The target is large ribosomal subunit protein bL21 from Prochlorococcus marinus.

Target sequence: MADKKSSPKKENPQDKTYAIVEASGKQFWLQPNRYYDFDRCQAEVDDVLTLENVLLLNDGKDLKLGKPYVKDAKVEIKVLEHRRGPKIIVYKMRPKKKTRRKNGHRQELTRVLVQSISIGSNTKKSKAVKTTASKVESD

Starting minibinder: GDEDDDEEEEFIRQVLIVLIPLLKEALKGDSEEAKELLKTIMKLFRFLARRSPRIAAEVIEKAQQ

Predicted structure:
């Protein structure tokens, strides 16, 4: 019995749904049901936003590339919280080493949950677009 | 932050392999659509190469075979 083929994990990544979107000049690699920290945005907690600036989308088998954005693609995200990065203070230094860094810098972030990624003619009238995903008011 | 590289690197490779022929095709065109496609491909390539420079170099080298 030749158990060998050290065949690596045969999980085929292109069978997974994901999208690469553009927001605020940055790109984000998004997968459904995962949390991500975006730059702070104006949306309120529990708002559901639809991102339409999708540069690339893979829906399991087909990979679609935007020109500049994939038509009819959407990524729905839900705002979970607005947060600031923690203030990092290093206390546990070696007594003889004076290597410490005291930076009170905090970055402003918005944590979101990706609820769905889809593509296709979304002609069902569930797309009442009152909410815009990329409010361009950046701080 | 934290990053988990194994699955991500395979996704990056798969996308880059597809992007290269699309980049070559976009470079041949002079239309505004080709220019927009080129911009998108360059953004994606830069993004993915920054996340894994090793995979990007590997894919580019294979494409030159």
């Amino acid at each position: 019995m030749a158990d060998k083929k050290s065949s690596p994990k045969k999980e085929n990544p292109q069978d997974k749904t994901y999208a690469i979107v553009e927001a605020s000049g940055k790109q984000f690699w998004l997968q459904p049901n995962r949390y991500y920290d975006f730059d702070r945005c104006q949306a309120e907690v529990d708002d559901v936003l639809t991102l339409e600036n999708v540069l690339l989308l893979n829906d399991g088998k087909d990979l679609k590339l935007g020109k500049p954005y994939v038509k009819d693609a959407k990524v729905e995200i839900k705002v979970l919280e607005h947060r600031r990065g923690p203030k990092i203070i290093v206390y546990k230094m070696r007594p003889k080493k004076k290597t410490r860094r005291k930076n009170g810098h905090r970055q402003e972030l918005t944590r979101v949950l990706v609820q769905s990624i889809s593509i296709g003619s979304n002609t069902k009238k569930s797309k009442a677009v009152k909410t815009t995903a990329s409010k361009v008011e950046s701080d | 932050g934290d990053e988990d590289d194994d699955e991500e690197e395979e996704f990056i490779r798969q996308v880059l392999i597809v992007l290269i022929p699309l980049l070559k095709e976009a470079l041949k065109g002079d239309s505004e659509e080709a220019k927009e496609l080129l911009k998108t491909i360059m953004k994606l390539f830069r993004f993915l190469a920054r996340r894994s420079p090793r995979i990007a170099a590997e894919v580019i080298e294979k494409a030159q075979q």

Every structure and binding change described here is a computational prediction, unconfirmed by measurement.

The first mutant carries F11→M, I12→V and L22→Y on the binder's first helix and T40→Y on its second. F11 lies against target P13 and W29, I12 grazes W29, and L22 meets L65, while T40 touches L55 and hydrogen-bonds to the backbone of G66 and P68. The predicted outcome is a loss of affinity, so the starting design stays. The binder shifts, and Y40 rests on target P68 without those hydrogen bonds. Tyrosine may be too bulky there, though the other mutations could contribute.

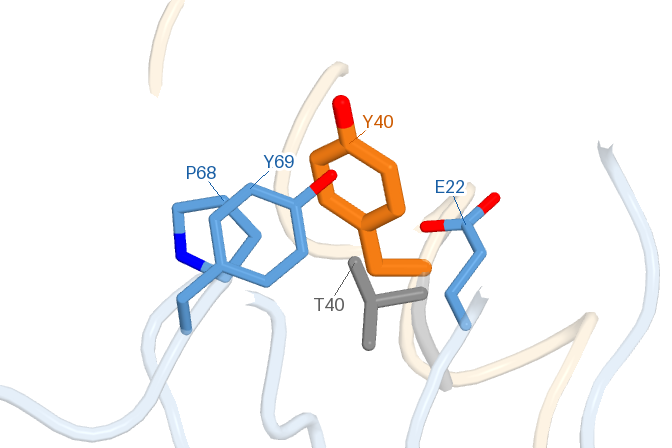
T40→Y near target E22, P68 and Y69, with the old binder overlaid on the new pose: old side chain gray, new orange, target residues blue. Here and below, any dashes link polar atoms that lie close in one sampled model; only those that persist from model to model count as bonds in the text.

Next come L22→V and L37→F, at leucines that both touch target L65, with L37 also reaching K67. The modelled grip neither tightens nor loosens, and neither mutation is kept. F37 adds target G66, but binder T40 loses its hydrogen bond there and binder E33 its salt bridge to K67, so the effects may cancel.

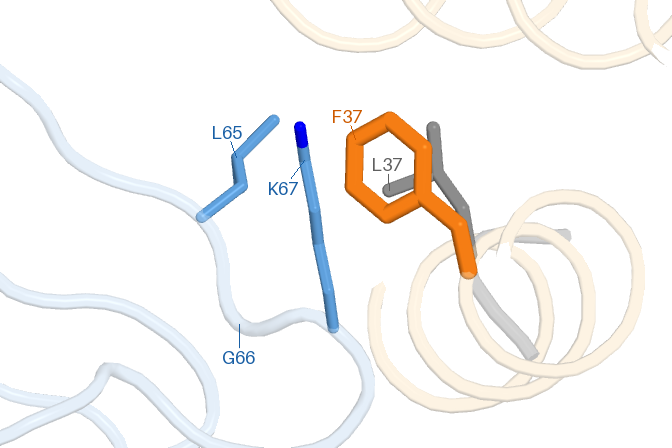
L37→F beside target L65, G66 and K67.

F11→M, V18→Q and L37→A alter the ring against target P13 and W29, a valine skimming L63, and the leucine on L65 and K67. With these installed, the design is predicted to be a slightly better binder, and becomes the best design so far. M11 touches target W29 and Q31, Q18 settles against L63, and A37 retains only K67. Glutamine's longer reach may help, but its effect cannot be separated from the others.

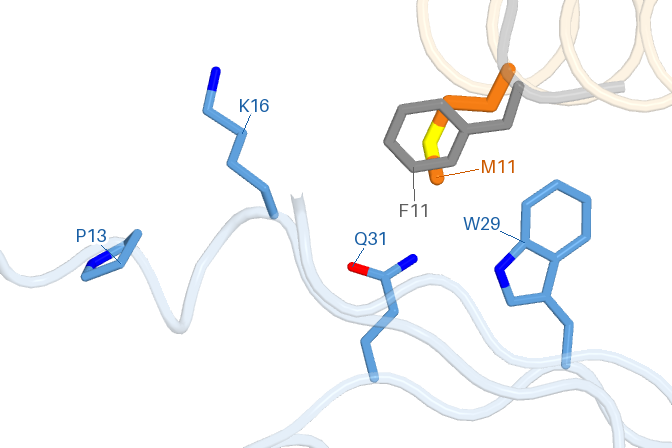
F11→M among target P13, K16, W29 and Q31.

The next mutant combines V15→T, P21→I, A37→E and L38→I. V15, on the first helix, touches target Y18 and W29, and A37 meets K67; the other two have no lasting partner. If you make these mutations, predicted binding stays put, so they are left behind. T15 hydrogen-bonds to target Y18 and E37 forms a salt bridge with K67, perhaps offset by binder T40 losing its bond to P68.

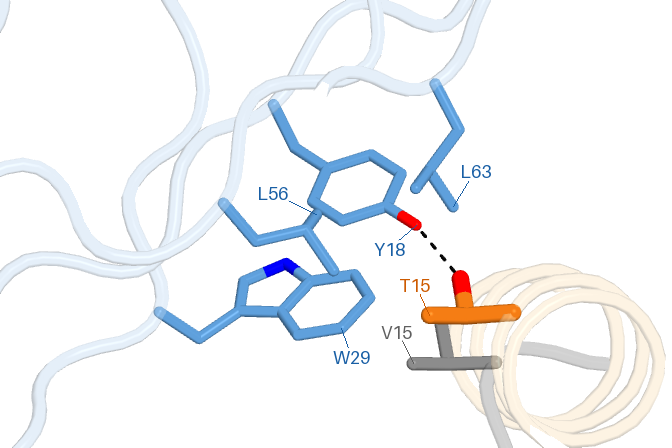
V15→T with target Y18, W29, L56 and L63.

I12→M and E36→M replace binder residues lying against target W29 and K67, respectively. Computed binding is flat against the best design so far, which stands. M12 stays on W29, and M36 spans K67 and P68. The methionines seem largely to repeat what the old side chains do.

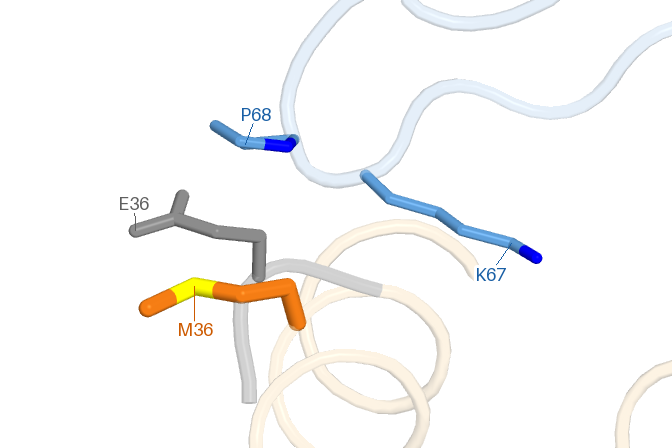
E36→M beside target K67 and P68.

Now take L22→W and T40→D. L22 touches target L65, while T40 nestles among L55, L65 and G66, bonded to the backbone of G66 and P68. The prediction is a loss of affinity, and the pair is dropped. In a shifted pose, W22 reaches target L65 and K67, but D40 only touches P68, its hydrogen bonds gone. A carboxylate is costly to bury beside leucines and cannot donate a hydrogen bond as threonine does, making D40 the likelier culprit.

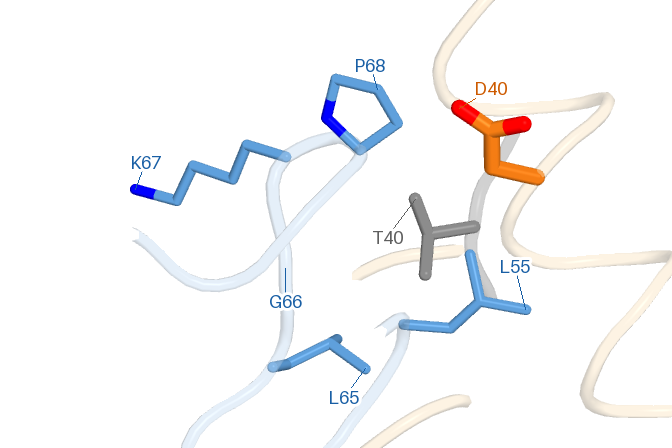
T40→D with target L55, L65, G66, K67 and P68.

I12→M and V15→T return as a pair, at positions that both touch target W29, with V15 also against Y18. With both in place, the binder is expected to be superior, and this is now the best design so far. M12 keeps W29, while T15 hydrogen-bonds to Y18 and touches target L56. Threonine plausibly suits the site by adding a hydroxyl to a valine-like shape. Still, each mutation has already appeared in a neutral mutant, so context seems to matter.

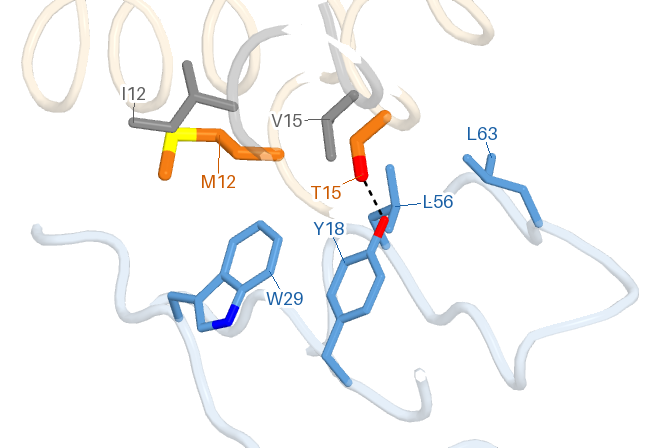
V15→T and I12→M with target Y18, W29, L56 and L63.

Of the binder positions in E3→P, L19→M, I20→V and L38→I, only L19 brushes the target, at L56 and L65. Make these mutations and predicted binding does not move, so none is retained. M19 sits more fully against L56, apparently adding too little to matter.

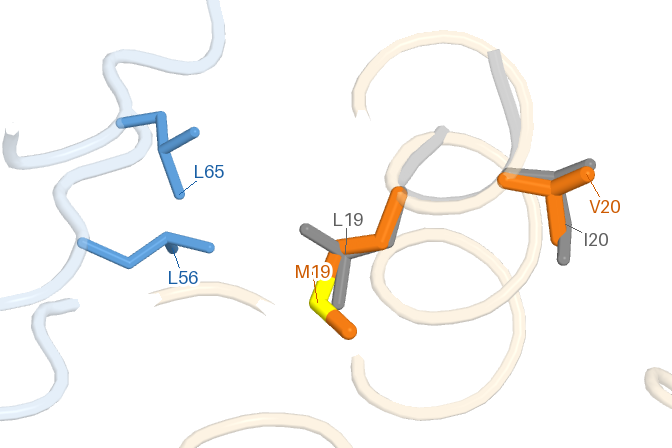
L19→M and I20→V near target L56 and L65.

Another mutant brings E8→Q, L16→M, K28→R and E36→M. E8, early in the first helix, touches target W29 and forms a salt bridge with R34; E36 lies along K67 and P68; L16 and K28 have no stable contact. Modelled binding is level with the best design so far, and nothing is adopted. Q8 hydrogen-bonds to target Q31 instead, possibly an even trade, and M36 keeps the glutamate's partners.

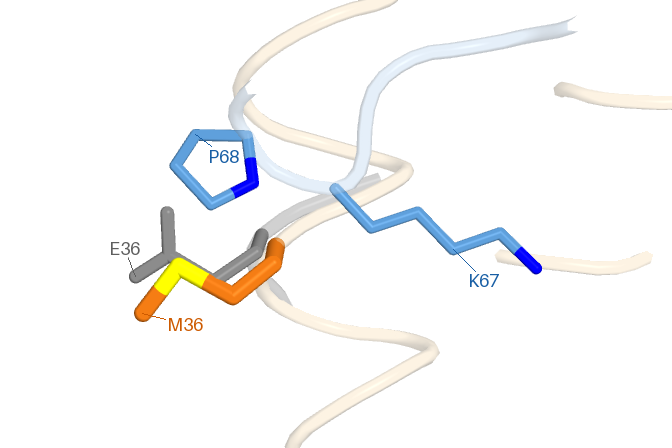
E36→M against target K67 and P68.

E8→Q and E36→M are then joined by D2→P and R51→L. The glutamates start with the same contacts, D2 sits in a loop off the interface, and R51, on the second helix, touches target W29. The predicted outcome is a gain of affinity, and all four carry forward. Q8 again bonds to target Q31 and M36 covers K67 and P68, while L51 leaves the interface and binder R50 gains a hydrogen bond to target Q27. Comparison with the previous mutant points toward D2→P or R51→L, perhaps acting through R50, without isolating either.

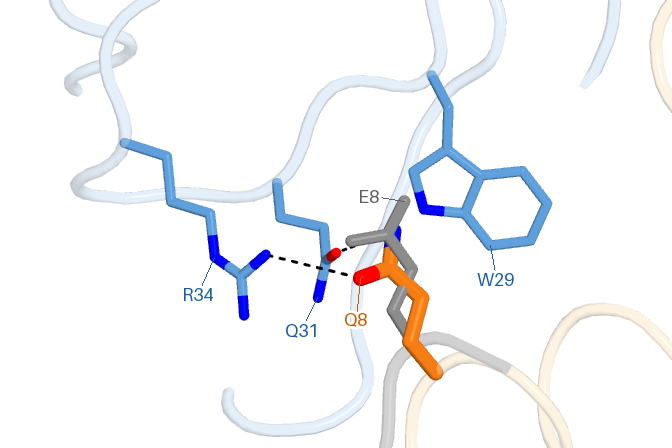
E8→Q with target W29, Q31 and R34.

E9→L and L16→M change first-helix residues that make no sustained contact with the target. The predicted grip is neither tighter nor looser, so the design is unchanged. Neither new side chain engages the target, which probably explains the result despite some reshuffled contacts elsewhere.

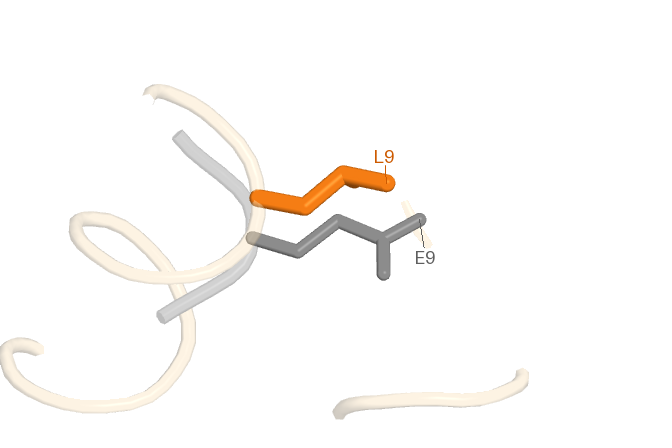
E9→L, with no target residue near enough to draw.

Q8→S, M11→N and I41→Y involve the glutamine bonded to target Q31, the methionine against K16, Y18 and W29, and a second-helix isoleucine on L65. With these installed, the binder is predicted to be far inferior, and they are discarded. Yet S8 hydrogen-bonds to target Q31 and R34, N11 makes a backbone hydrogen bond with Y18, and Y41 still meets L65. Asparagine may cover the aromatic patch poorly, and tyrosine may crowd its neighbours, since binder L22 loses L65 while M36 and A37 lose K67. Binder E7 also approaches the like-charged target D15.

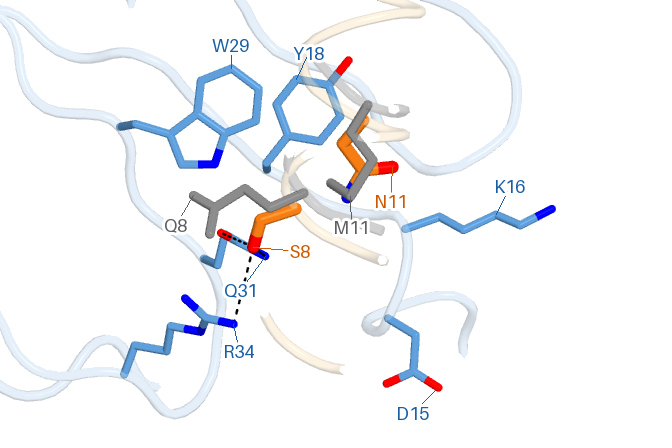
M11→N and Q8→S with target D15, K16, Y18, W29, Q31 and R34.

In L22→W, A34→G and K39→M, only L22 starts with a steady partner, target L65. If you make this set, computed binding stays where it is, and the set is not kept. W22 spreads over target L56, L63, K64 and L65, while binder R50 loses its bond to Q27. Tryptophan thus seems tolerable here, strengthening the suspicion that T40→D drives the earlier loss.

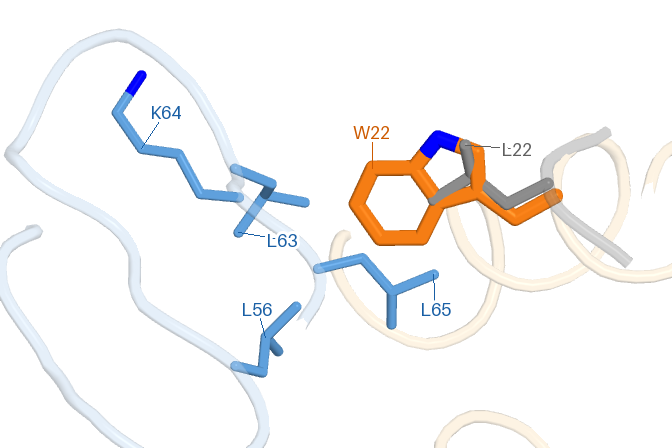
L22→W beside target L56, L63, K64 and L65.

M12→L, L22→M and L44→M exchange similar hydrophobic residues. M12 touches target W29, L22 meets L65, and L44, on the second helix, sits on I20, L55 and L56. Predicted binding is flat relative to the best design so far, which stays. Each replacement keeps those partners, and M22 adds target L63, suggesting these sites accept either side chain.

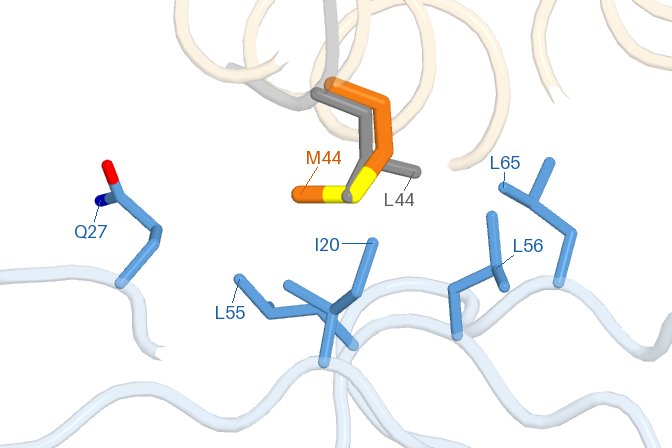
L44→M with target I20, Q27, L55, L56 and L65.

The best design overall carries D2→P, E8→Q, F11→M, I12→M, V15→T, V18→Q, E36→M, L37→A and R51→L. It is predicted to bind far better than the start, with a confidently modelled interface.

Final sequence: GPEDDDEQEEMMRQTLIQLIPLLKEALKGDSEEAKMALKTIMKLFRFLARLSPRIAAEVIEKAQQ

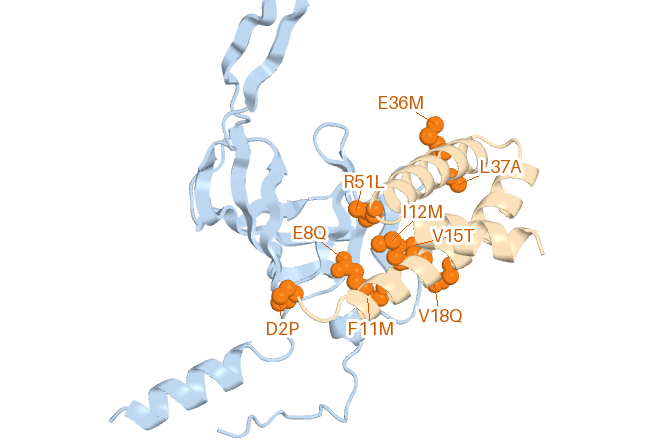
The final complex, target pale blue and binder pale orange, with side chains that differ from the start as orange spheres.

The predictions favor hydrophobic coverage of this target, supported by well-placed hydrogen bonds. On the binder's first helix, that means methionines at 11 and 12 against target W29, threonine at 15 bonded to Y18, glutamines at 8 and 18 beside Q31 and L63, and a hydrophobic residue at 22 on L65. On the second, M36 and a small A37 meet target K67, while I41, L44, F47 and L48 cover the surface from L65 through L55, L56 and I20 to W29. Binder K43 pairs with target E22, R50 bonds to Q27, and the small hydroxyl-bearing T40 holds the backbone of G66 and P68.

Because the mutations come in groups, individual preferences remain inferences. The predictions argue against a bulky or charged residue at binder position 40, and against combining short polar residues at 8 and 11 with tyrosine at 41. Extra contacts or hydrogen bonds do not reliably improve predicted binding when existing ones are lost to make them.